# A minibinder against glycine cleavage system H protein

The binder covers a patch of strands and loops on glycine cleavage system H protein from Fungi incertae sedis, where exposed valine and phenylalanine side chains lie beside a cluster of acidic residues. All structures and effects on binding described here are inferred by computation, and none is measured.

Target sequence: MTNLLCPPSTYPHHSVPLARRYTKEHEWVSVDGAVGTVGISDYAQQALGDVVFVELPEVGKEVEKGSQVAAVESVKAASDIYAPVTGKVVEANEELAKNPTWINESPYEKGWICKIQLSNPAEFETLLNEESYKVHVEESAH

Starting binder: SREEAQRALEALNEERKELIRMLRDALEQAEANRGDEERSGEYRRRATVLRAMIIATRRRMKEIERAQ

Structure prediction before any mutation:
């Protein structure tokens, strides 16, 4: 062991991300237990251009699927971010105040926006998986 | 009327774009003046005001949209 504890052999060491599901409005969510991490897709950040400012939700806010939870601003455009699942905001990525371009550079990792404790886990199953989302993007591009 | 609302939304969107340009400039100036704490601080305070103005402008746009 050089610098870190060796993970159990049955759990890959951070090389395989949790499966993400998507809305048609280009939000993604990745669920770990009862908590979903939310962001915008690579397609969405490309359409926005360089992000200058993110309006983060307050921790403790109750949201319904499809209600606004955040906003992302660039010189080129703005996008309201809609909650992909119903629940309570339990964390907001405060680093985006200093590093809004993480949304552009790392939309699936550093650029996460908030975490929602799910009150209705079945909603996650209604979202687009990776393959269906790719089809949606290709159809929207035309 | 719908025509008045559309004109108001267009004007507010142009204001939002200008505020964002000013915010980007203020942040760039704050970084460019990192060695001068007083000057850098003035730009950061300006950025704080600009963020508040952008939020207010977006809220006004949403109110007009909701009224339609």

Binder helix 1 lays Ile20 and Leu23 on the hydrophobic patch of target Val52, Phe53 and Val75, while Arg16 pairs with target Glu73. Helix 2 gathers Arg51, Ile54 and Ile55 around target Phe53, and points Arg58 and Lys62 toward target Asp80.

Each variant is made from, and compared with, the best design so far, called the parent. Residues belong to the binder unless marked as the target's.

## The hydrophobic patch and its border

Changing Arg16 to Tyr, Leu23 to Val and Ile54 to Val together is predicted to weaken binding. Tyrosine lacks the charge that pairs with target Glu73, and the valines have less reach toward target Phe53. The variant has no reliable placement, so the cost cannot be traced to any one substitution.

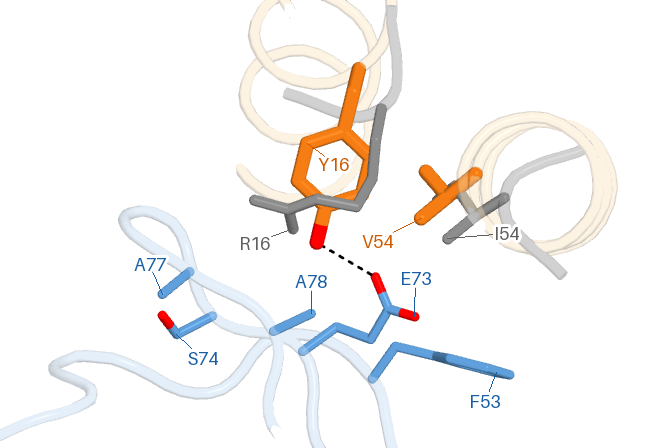
Arg16 to Tyr and Ile54 to Val near target Phe53 and Glu73, with old side chains gray, new ones orange and target residues blue. Throughout, dashed lines are the polar contacts of just the one model drawn; the text follows the consensus of the predictions, so the two can differ.

A variant with Arg51 to Ala, Ile55 to His and Arg58 to Lys comes out behind in the prediction. In the parent, Arg51 and Ile55 rest against target Phe53, and Arg58 bridges target Glu73 and Asp80. The new arrangement is uncertain, but it may cover the ring less well, and lysine keeps the charge without arginine's broad hydrogen-bonding group.

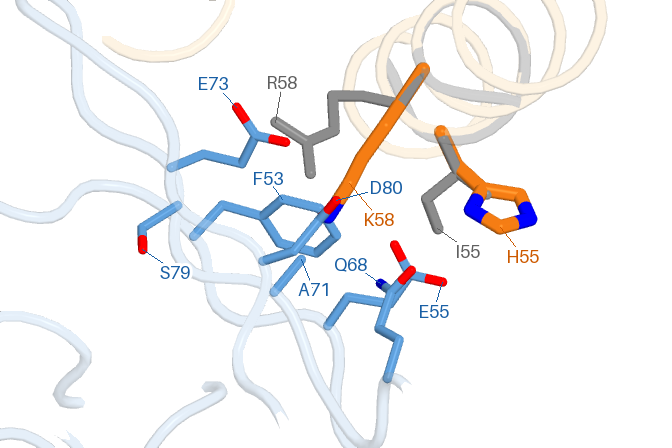
Arg58 to Lys and Ile55 to His, laid onto the parent's pose near target Phe53, Glu55, Glu73 and Asp80.

Leu23 to Phe is predicted to strengthen binding greatly, and this variant becomes the parent. The position still touches target Val52 and Phe53, so the larger aromatic ring probably fills the same site more fully. Elsewhere, Arg51 gains a hydrogen bond to the backbone of target Val54, and Arg58 gains a salt bridge to target Glu55. Arg58 stops packing against target Glu73, and Lys62 loses its hydrogen bond to target Gln68.

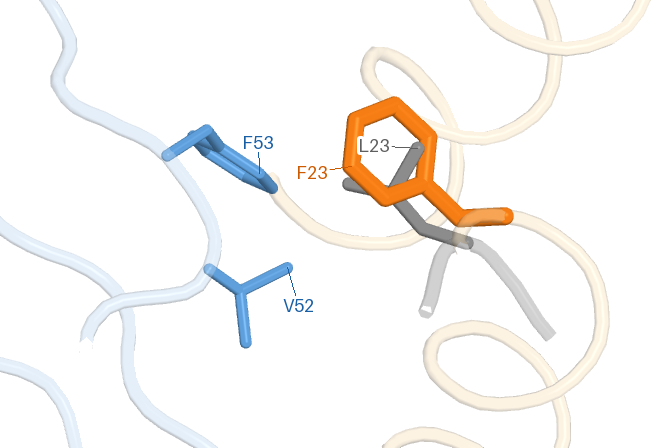
Leu23 to Phe beside target Val52 and Phe53.

With Ile20 to Leu, the design is less likely to bind, by the model. Leucine keeps the contacts with target Val52 and Val75 and adds target Phe53. Other contacts form too, while Arg58 loses its salt bridge to target Glu55. These mixed changes do not clearly explain the result.

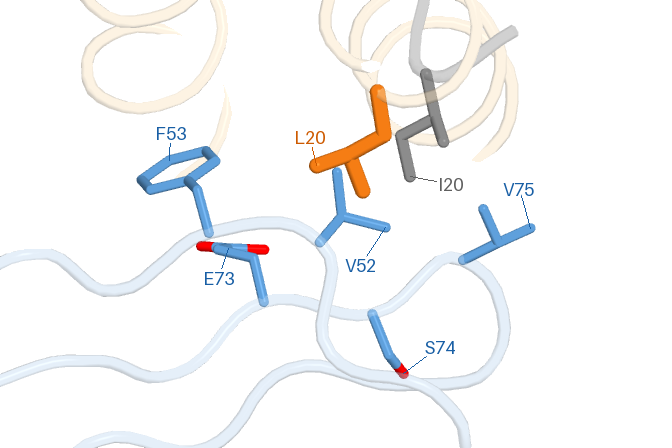
Ile20 to Leu among target Val52, Phe53 and Val75.

## Helix 2 and the charged surface

Combining Arg24 to Pro, Ile54 to Arg and Arg58 to Ile is predicted to destabilize the complex severely. No dependable pose emerges, and each substitution is a plausible cause. Proline can disrupt helix 1, Arg54 puts charge where isoleucine meets target Phe53, and Ile58 cannot form salt bridges with target Glu55, Glu73 or Asp80.

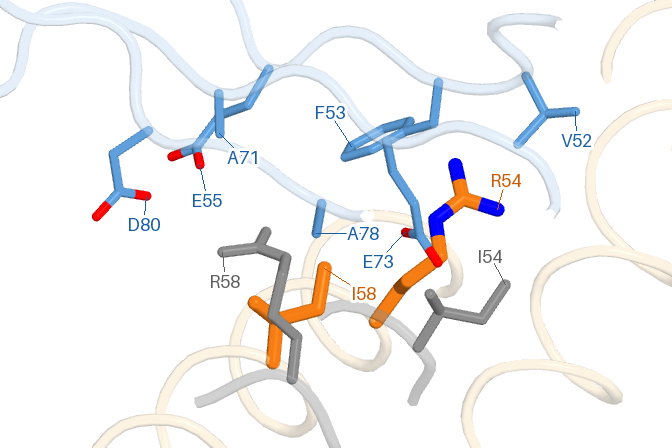
Arg58 to Ile and Ile54 to Arg near target Phe53, Glu55, Glu73 and Asp80.

Arg51 to Gly, on its own, comes out far behind in the prediction. Glycine has no side chain to lie against target Phe53 or reach the backbone of target Val54, and it generally makes helices less stable. Either effect may matter in this parent, though the variant cannot be placed with confidence.

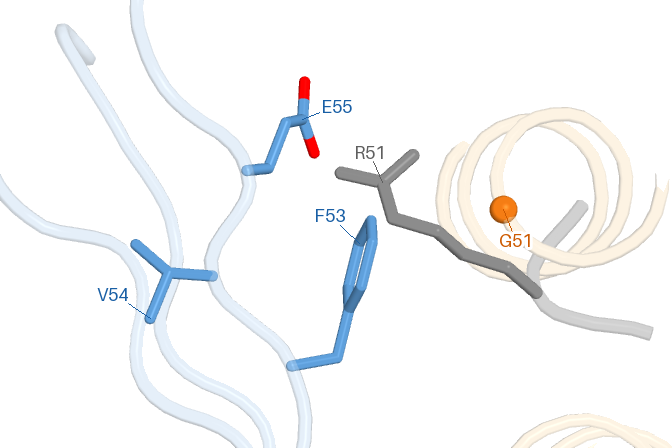
Arg51 to Gly beside target Phe53, Val54 and Glu55.

Arg58 to Glu is predicted to weaken binding sharply. The salt bridges to target Glu55, Glu73 and Asp80 disappear, and the binder adopts a different pose in which the glutamate has no lasting partner. Repulsion from the acidic cluster is the likely reason.

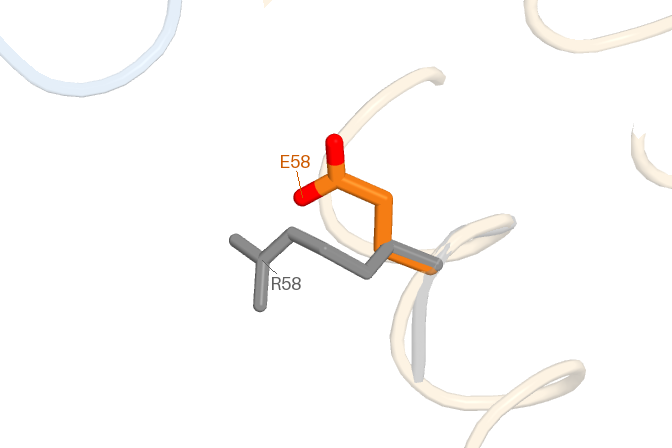
Arg58 to Glu, with the parent laid onto the new pose and no target residue near enough to draw.

Changing Arg44 to Asp makes the design much less likely to bind, by the model. The arginine has no regular contact, whereas aspartate pairs with target Lys98. Helix 1 gains some packing, but Arg16 loses its hydrogen bonds to the backbone of target Ser74 and Val75, and Ile20 leaves target Val75. Here the new salt bridge seems to come at the expense of the hold on that loop.

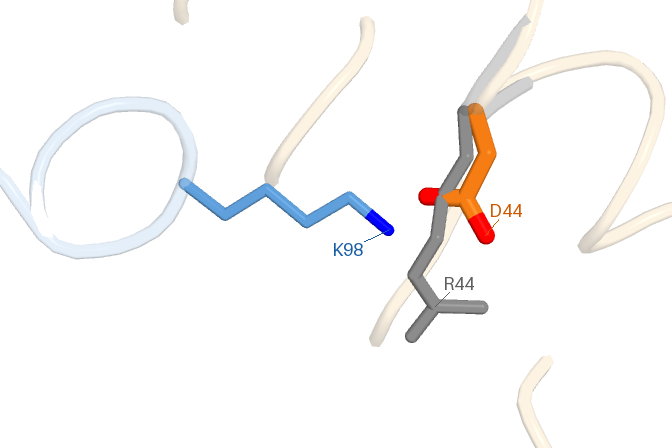
Arg44 to Asp near target Lys98, with the parent laid onto the new pose.

Together, Arg51 to Leu, Ile54 to Tyr and Lys62 to Gly are predicted to destabilize the complex greatly. They remove the side chains that bond to the backbone of target Val54 and to target Asp80, and tyrosine may crowd target Phe53. Without a trustworthy pose, these explanations remain tentative.

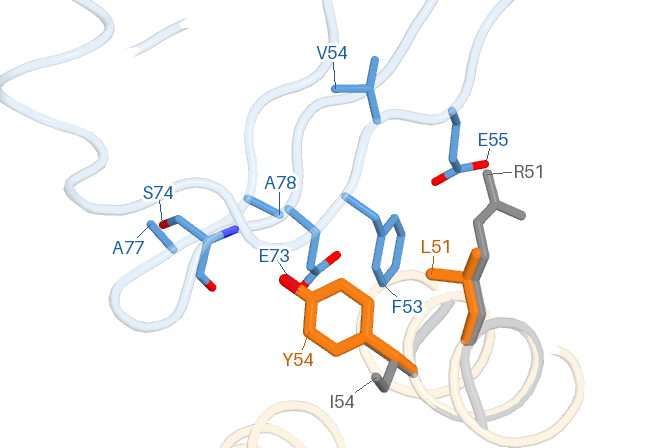
Arg51 to Leu and Ile54 to Tyr, laid onto the parent's pose near target Phe53, Val54 and Glu73.

## The rim and center of the interface

The combination of Arg21 to Leu, Arg44 to Asp and Arg51 to Gly comes out ahead in the prediction and becomes the parent. Leu21 reaches target Val75, where arginine has no lasting contact, Asp44 pairs with target Lys98, and Gly51 only grazes target Phe53. Ile20, Arg24 and Leu27 gain packing against target Glu73, Val52 and Pro100 respectively, while Arg58 loses its bridge to target Glu55.

Asp44 and Gly51 each fare much worse alone, so the effects are not simply additive. The set may let the binder reach target Lys98 while still holding the loop around target Val75, but no variant isolates the part played by Leu21.

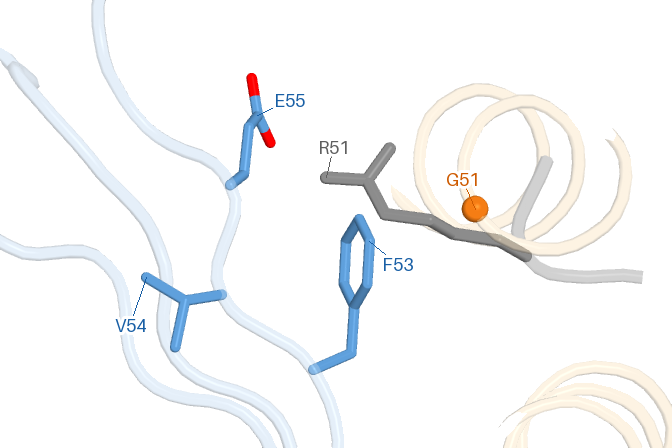
Arg51 to Gly next to target Phe53, Val54 and Glu55.

Arg24 to Tyr is predicted to weaken binding greatly. The parent's flexible arginine lies against target Val52, and a rigid ring may not fit the same space. The model settles on no clear pose that could confirm this.

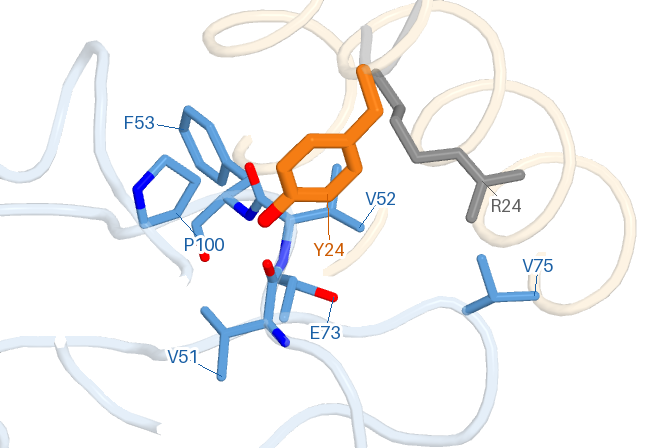
Arg24 to Tyr, laid onto the parent's pose near target Val52, Val75 and Pro100.

With Ile54 to Lys, the variant falls far behind in the prediction. Isoleucine offers target Phe53 a compact nonpolar surface. The new placement is unresolved, but burying a charged amine beside that ring would probably be costly.

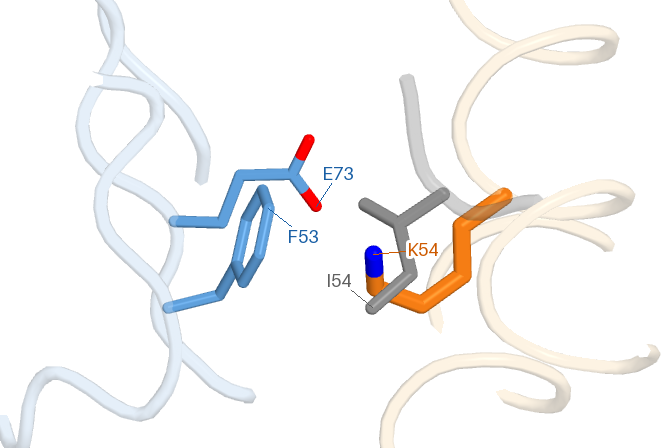
Ile54 to Lys beside target Phe53 and Glu73.

A variant carrying Arg16 to Gln, Asp44 to Asn and Ile54 to Leu is far less likely to bind, by the model. The neutral amides cannot keep the salt bridges to target Glu73 and Lys98, and leucine presents a different shape to target Phe53. Mild as these substitutions look, together they leave no reliable pose, and their separate costs are unknown.

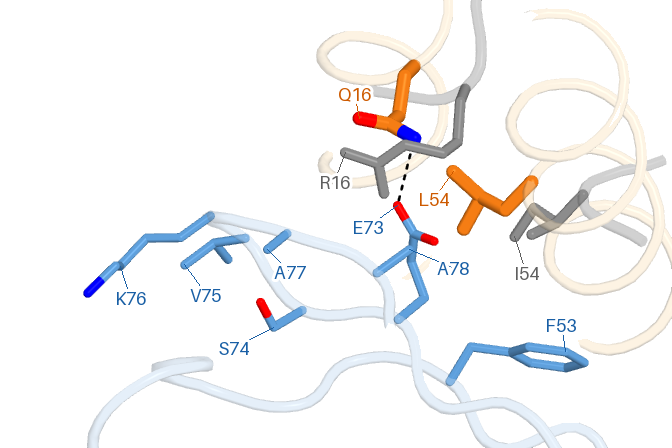
Arg16 to Gln and Ile54 to Leu near target Phe53, Glu73, Ser74 and Val75.

Leu27 to Val is predicted to destabilize the complex substantially. The position trades contact with target Pro100 for target Lys98, which also gains a salt bridge from Glu31. However, Ile20 and Leu21 leave target Val75, and Phe23 leaves target Val52. The shorter side chain appears to shift helix 1 toward the rim at the cost of its central packing.

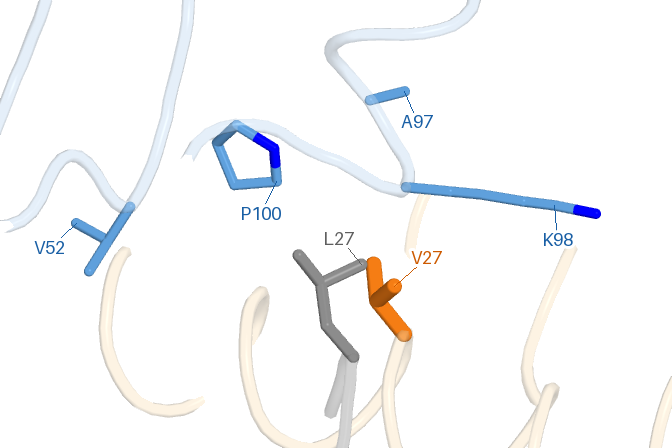
Leu27 to Val near target Val52, Lys98 and Pro100.

Arg58 to Val comes out far behind in the prediction. The parent's arginine rests against target Ala78 and pairs with target Glu73 and Asp80. The variant's pose is uncertain, but a short neutral side chain can hardly replace those interactions. As with glutamate here, the result suggests a need for a long, positively charged residue.

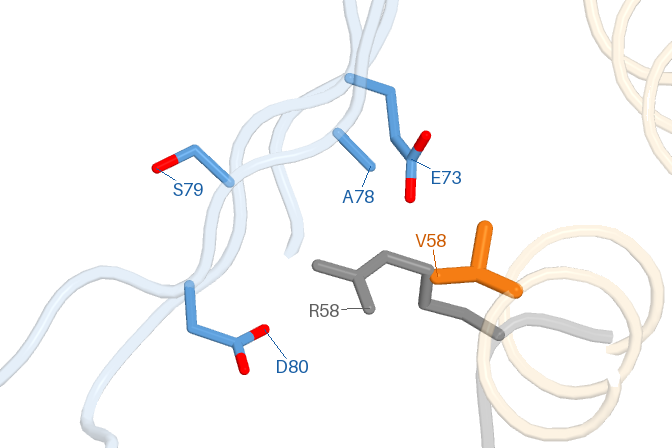
Arg58 to Val beside target Glu73, Ala78 and Asp80.

## Around target Val52 and Phe53

Introducing Leu21 to Trp, Phe23 to Met and Gly51 to Met is predicted to weaken binding sharply. Tryptophan does not keep leucine's contact with target Val75. Met23 still meets target Val52 and Phe53, while Met51 merely brushes the latter. Ile20 also loses target Glu73 and Leu27 loses target Pro100, which suggests that the set loosens the fit along helix 1.

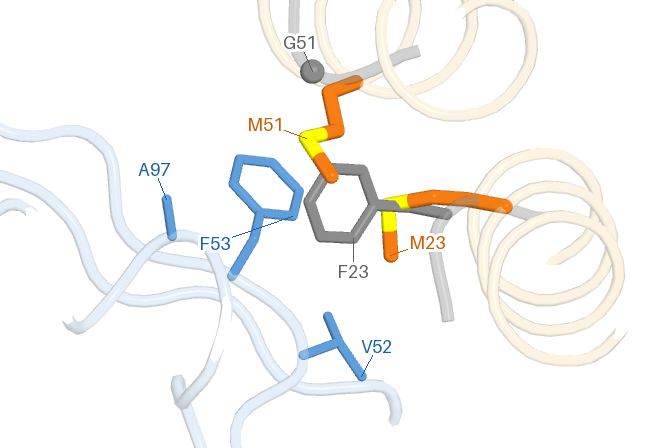
Phe23 to Met and Gly51 to Met near target Val52, Phe53 and Ala97.

Phe23 to Trp leaves the design much less likely to bind, by the model. Phenylalanine sits on target Val52 and Phe53, whereas the tryptophan variant finds no convincing placement. Since phenylalanine also outperforms leucine, the site probably has room for a phenyl ring but not the bulkier indole.

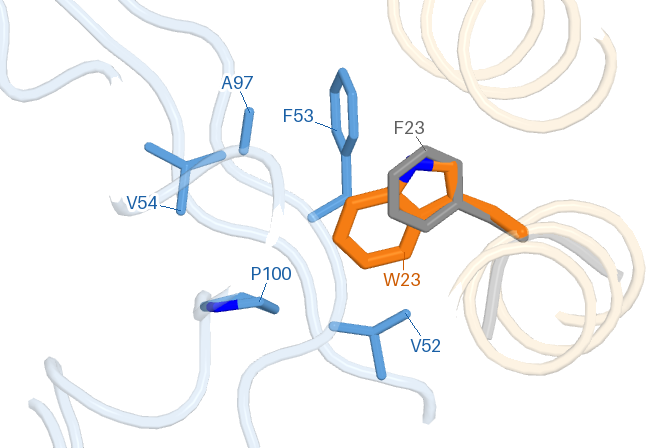
Phe23 to Trp, laid onto the parent's pose near target Val52, Phe53 and Pro100.

Gly51 to Ile is predicted to destabilize the complex severely. Glycine's faint contact with target Phe53 gives way to no lasting contact at all. Arg24, Leu27 and Asp44 lose their respective partners, target Val52, Pro100 and Lys98. In this parent, the branched side chain may keep that end of the binder from settling close to the target.

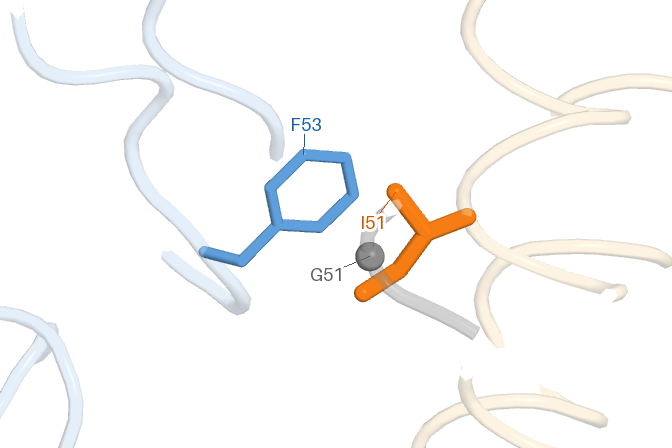
Gly51 to Ile beside target Phe53.

Ile20 to Leu, made in the present parent, is predicted to strengthen binding and is carried forward. Leucine touches target Val52, Glu73 and Val75, just as isoleucine does. Lys17 gains packing against target Val75 and Leu27 against target Lys98, while Arg24 leaves target Val52. The same substitution falls behind in the earlier parent, so its value appears to depend on how Leu21, Asp44 and Gly51 seat the binder.

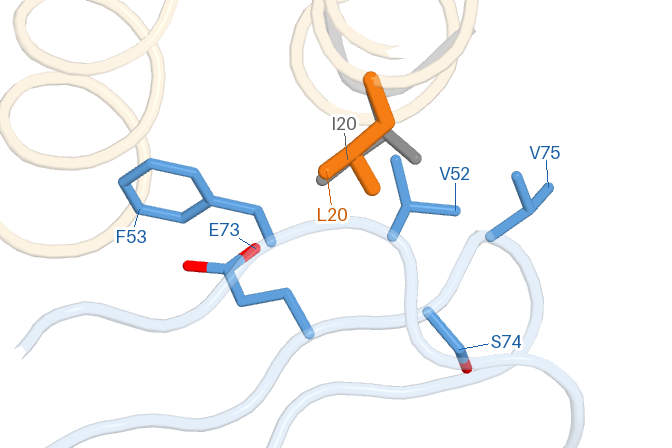
Ile20 to Leu among target Val52, Glu73 and Val75.

## The whole interface

The best design overall carries Ile20 to Leu, Arg21 to Leu, Leu23 to Phe, Arg44 to Asp and Arg51 to Gly. It comes out far ahead of the start in the prediction, and its interface is modelled with confidence.

Final binder: SREEAQRALEALNEERKELLLMFRDALEQAEANRGDEERSGEYDRRATVLGAMIIATRRRMKEIERAQ

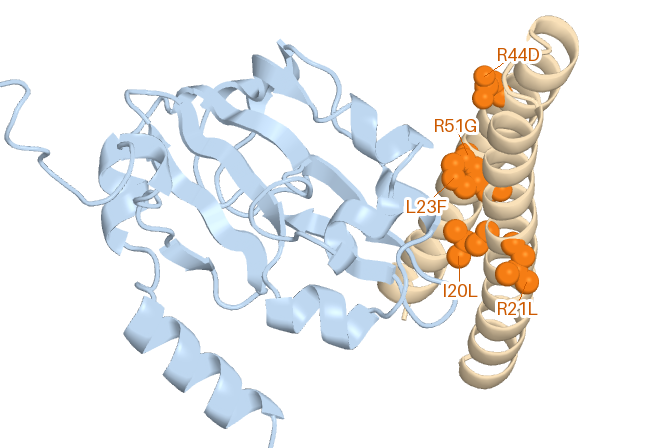
The final complex, with the target pale blue, the binder pale orange and side chains that differ from the start as orange spheres.

The predictions favor a closely fitted nonpolar center over target Val52, Phe53 and Val75. Phe23 gives the clearest single gain, supported by Ile54, Ile55 and an aliphatic residue at position 20 whose best shape depends on its surroundings. At the rim, leucine is preferred to valine at position 27.

Around that center, they favor complementary charges: Arg16 for target Glu73 and the adjoining loop backbone, and Arg58 and Lys62 for target Asp80. Asp44, facing target Lys98, and the small Gly51 are favored as a set with Leu21, though neither is favored alone.

The predictions argue against acidic or aliphatic residues at position 58, positive charge at 54, tryptophan at 23, tyrosine at 24 and isoleucine in place of Gly51. They also disfavor new rim contacts that cost the binder its hold on the loop around target Val75.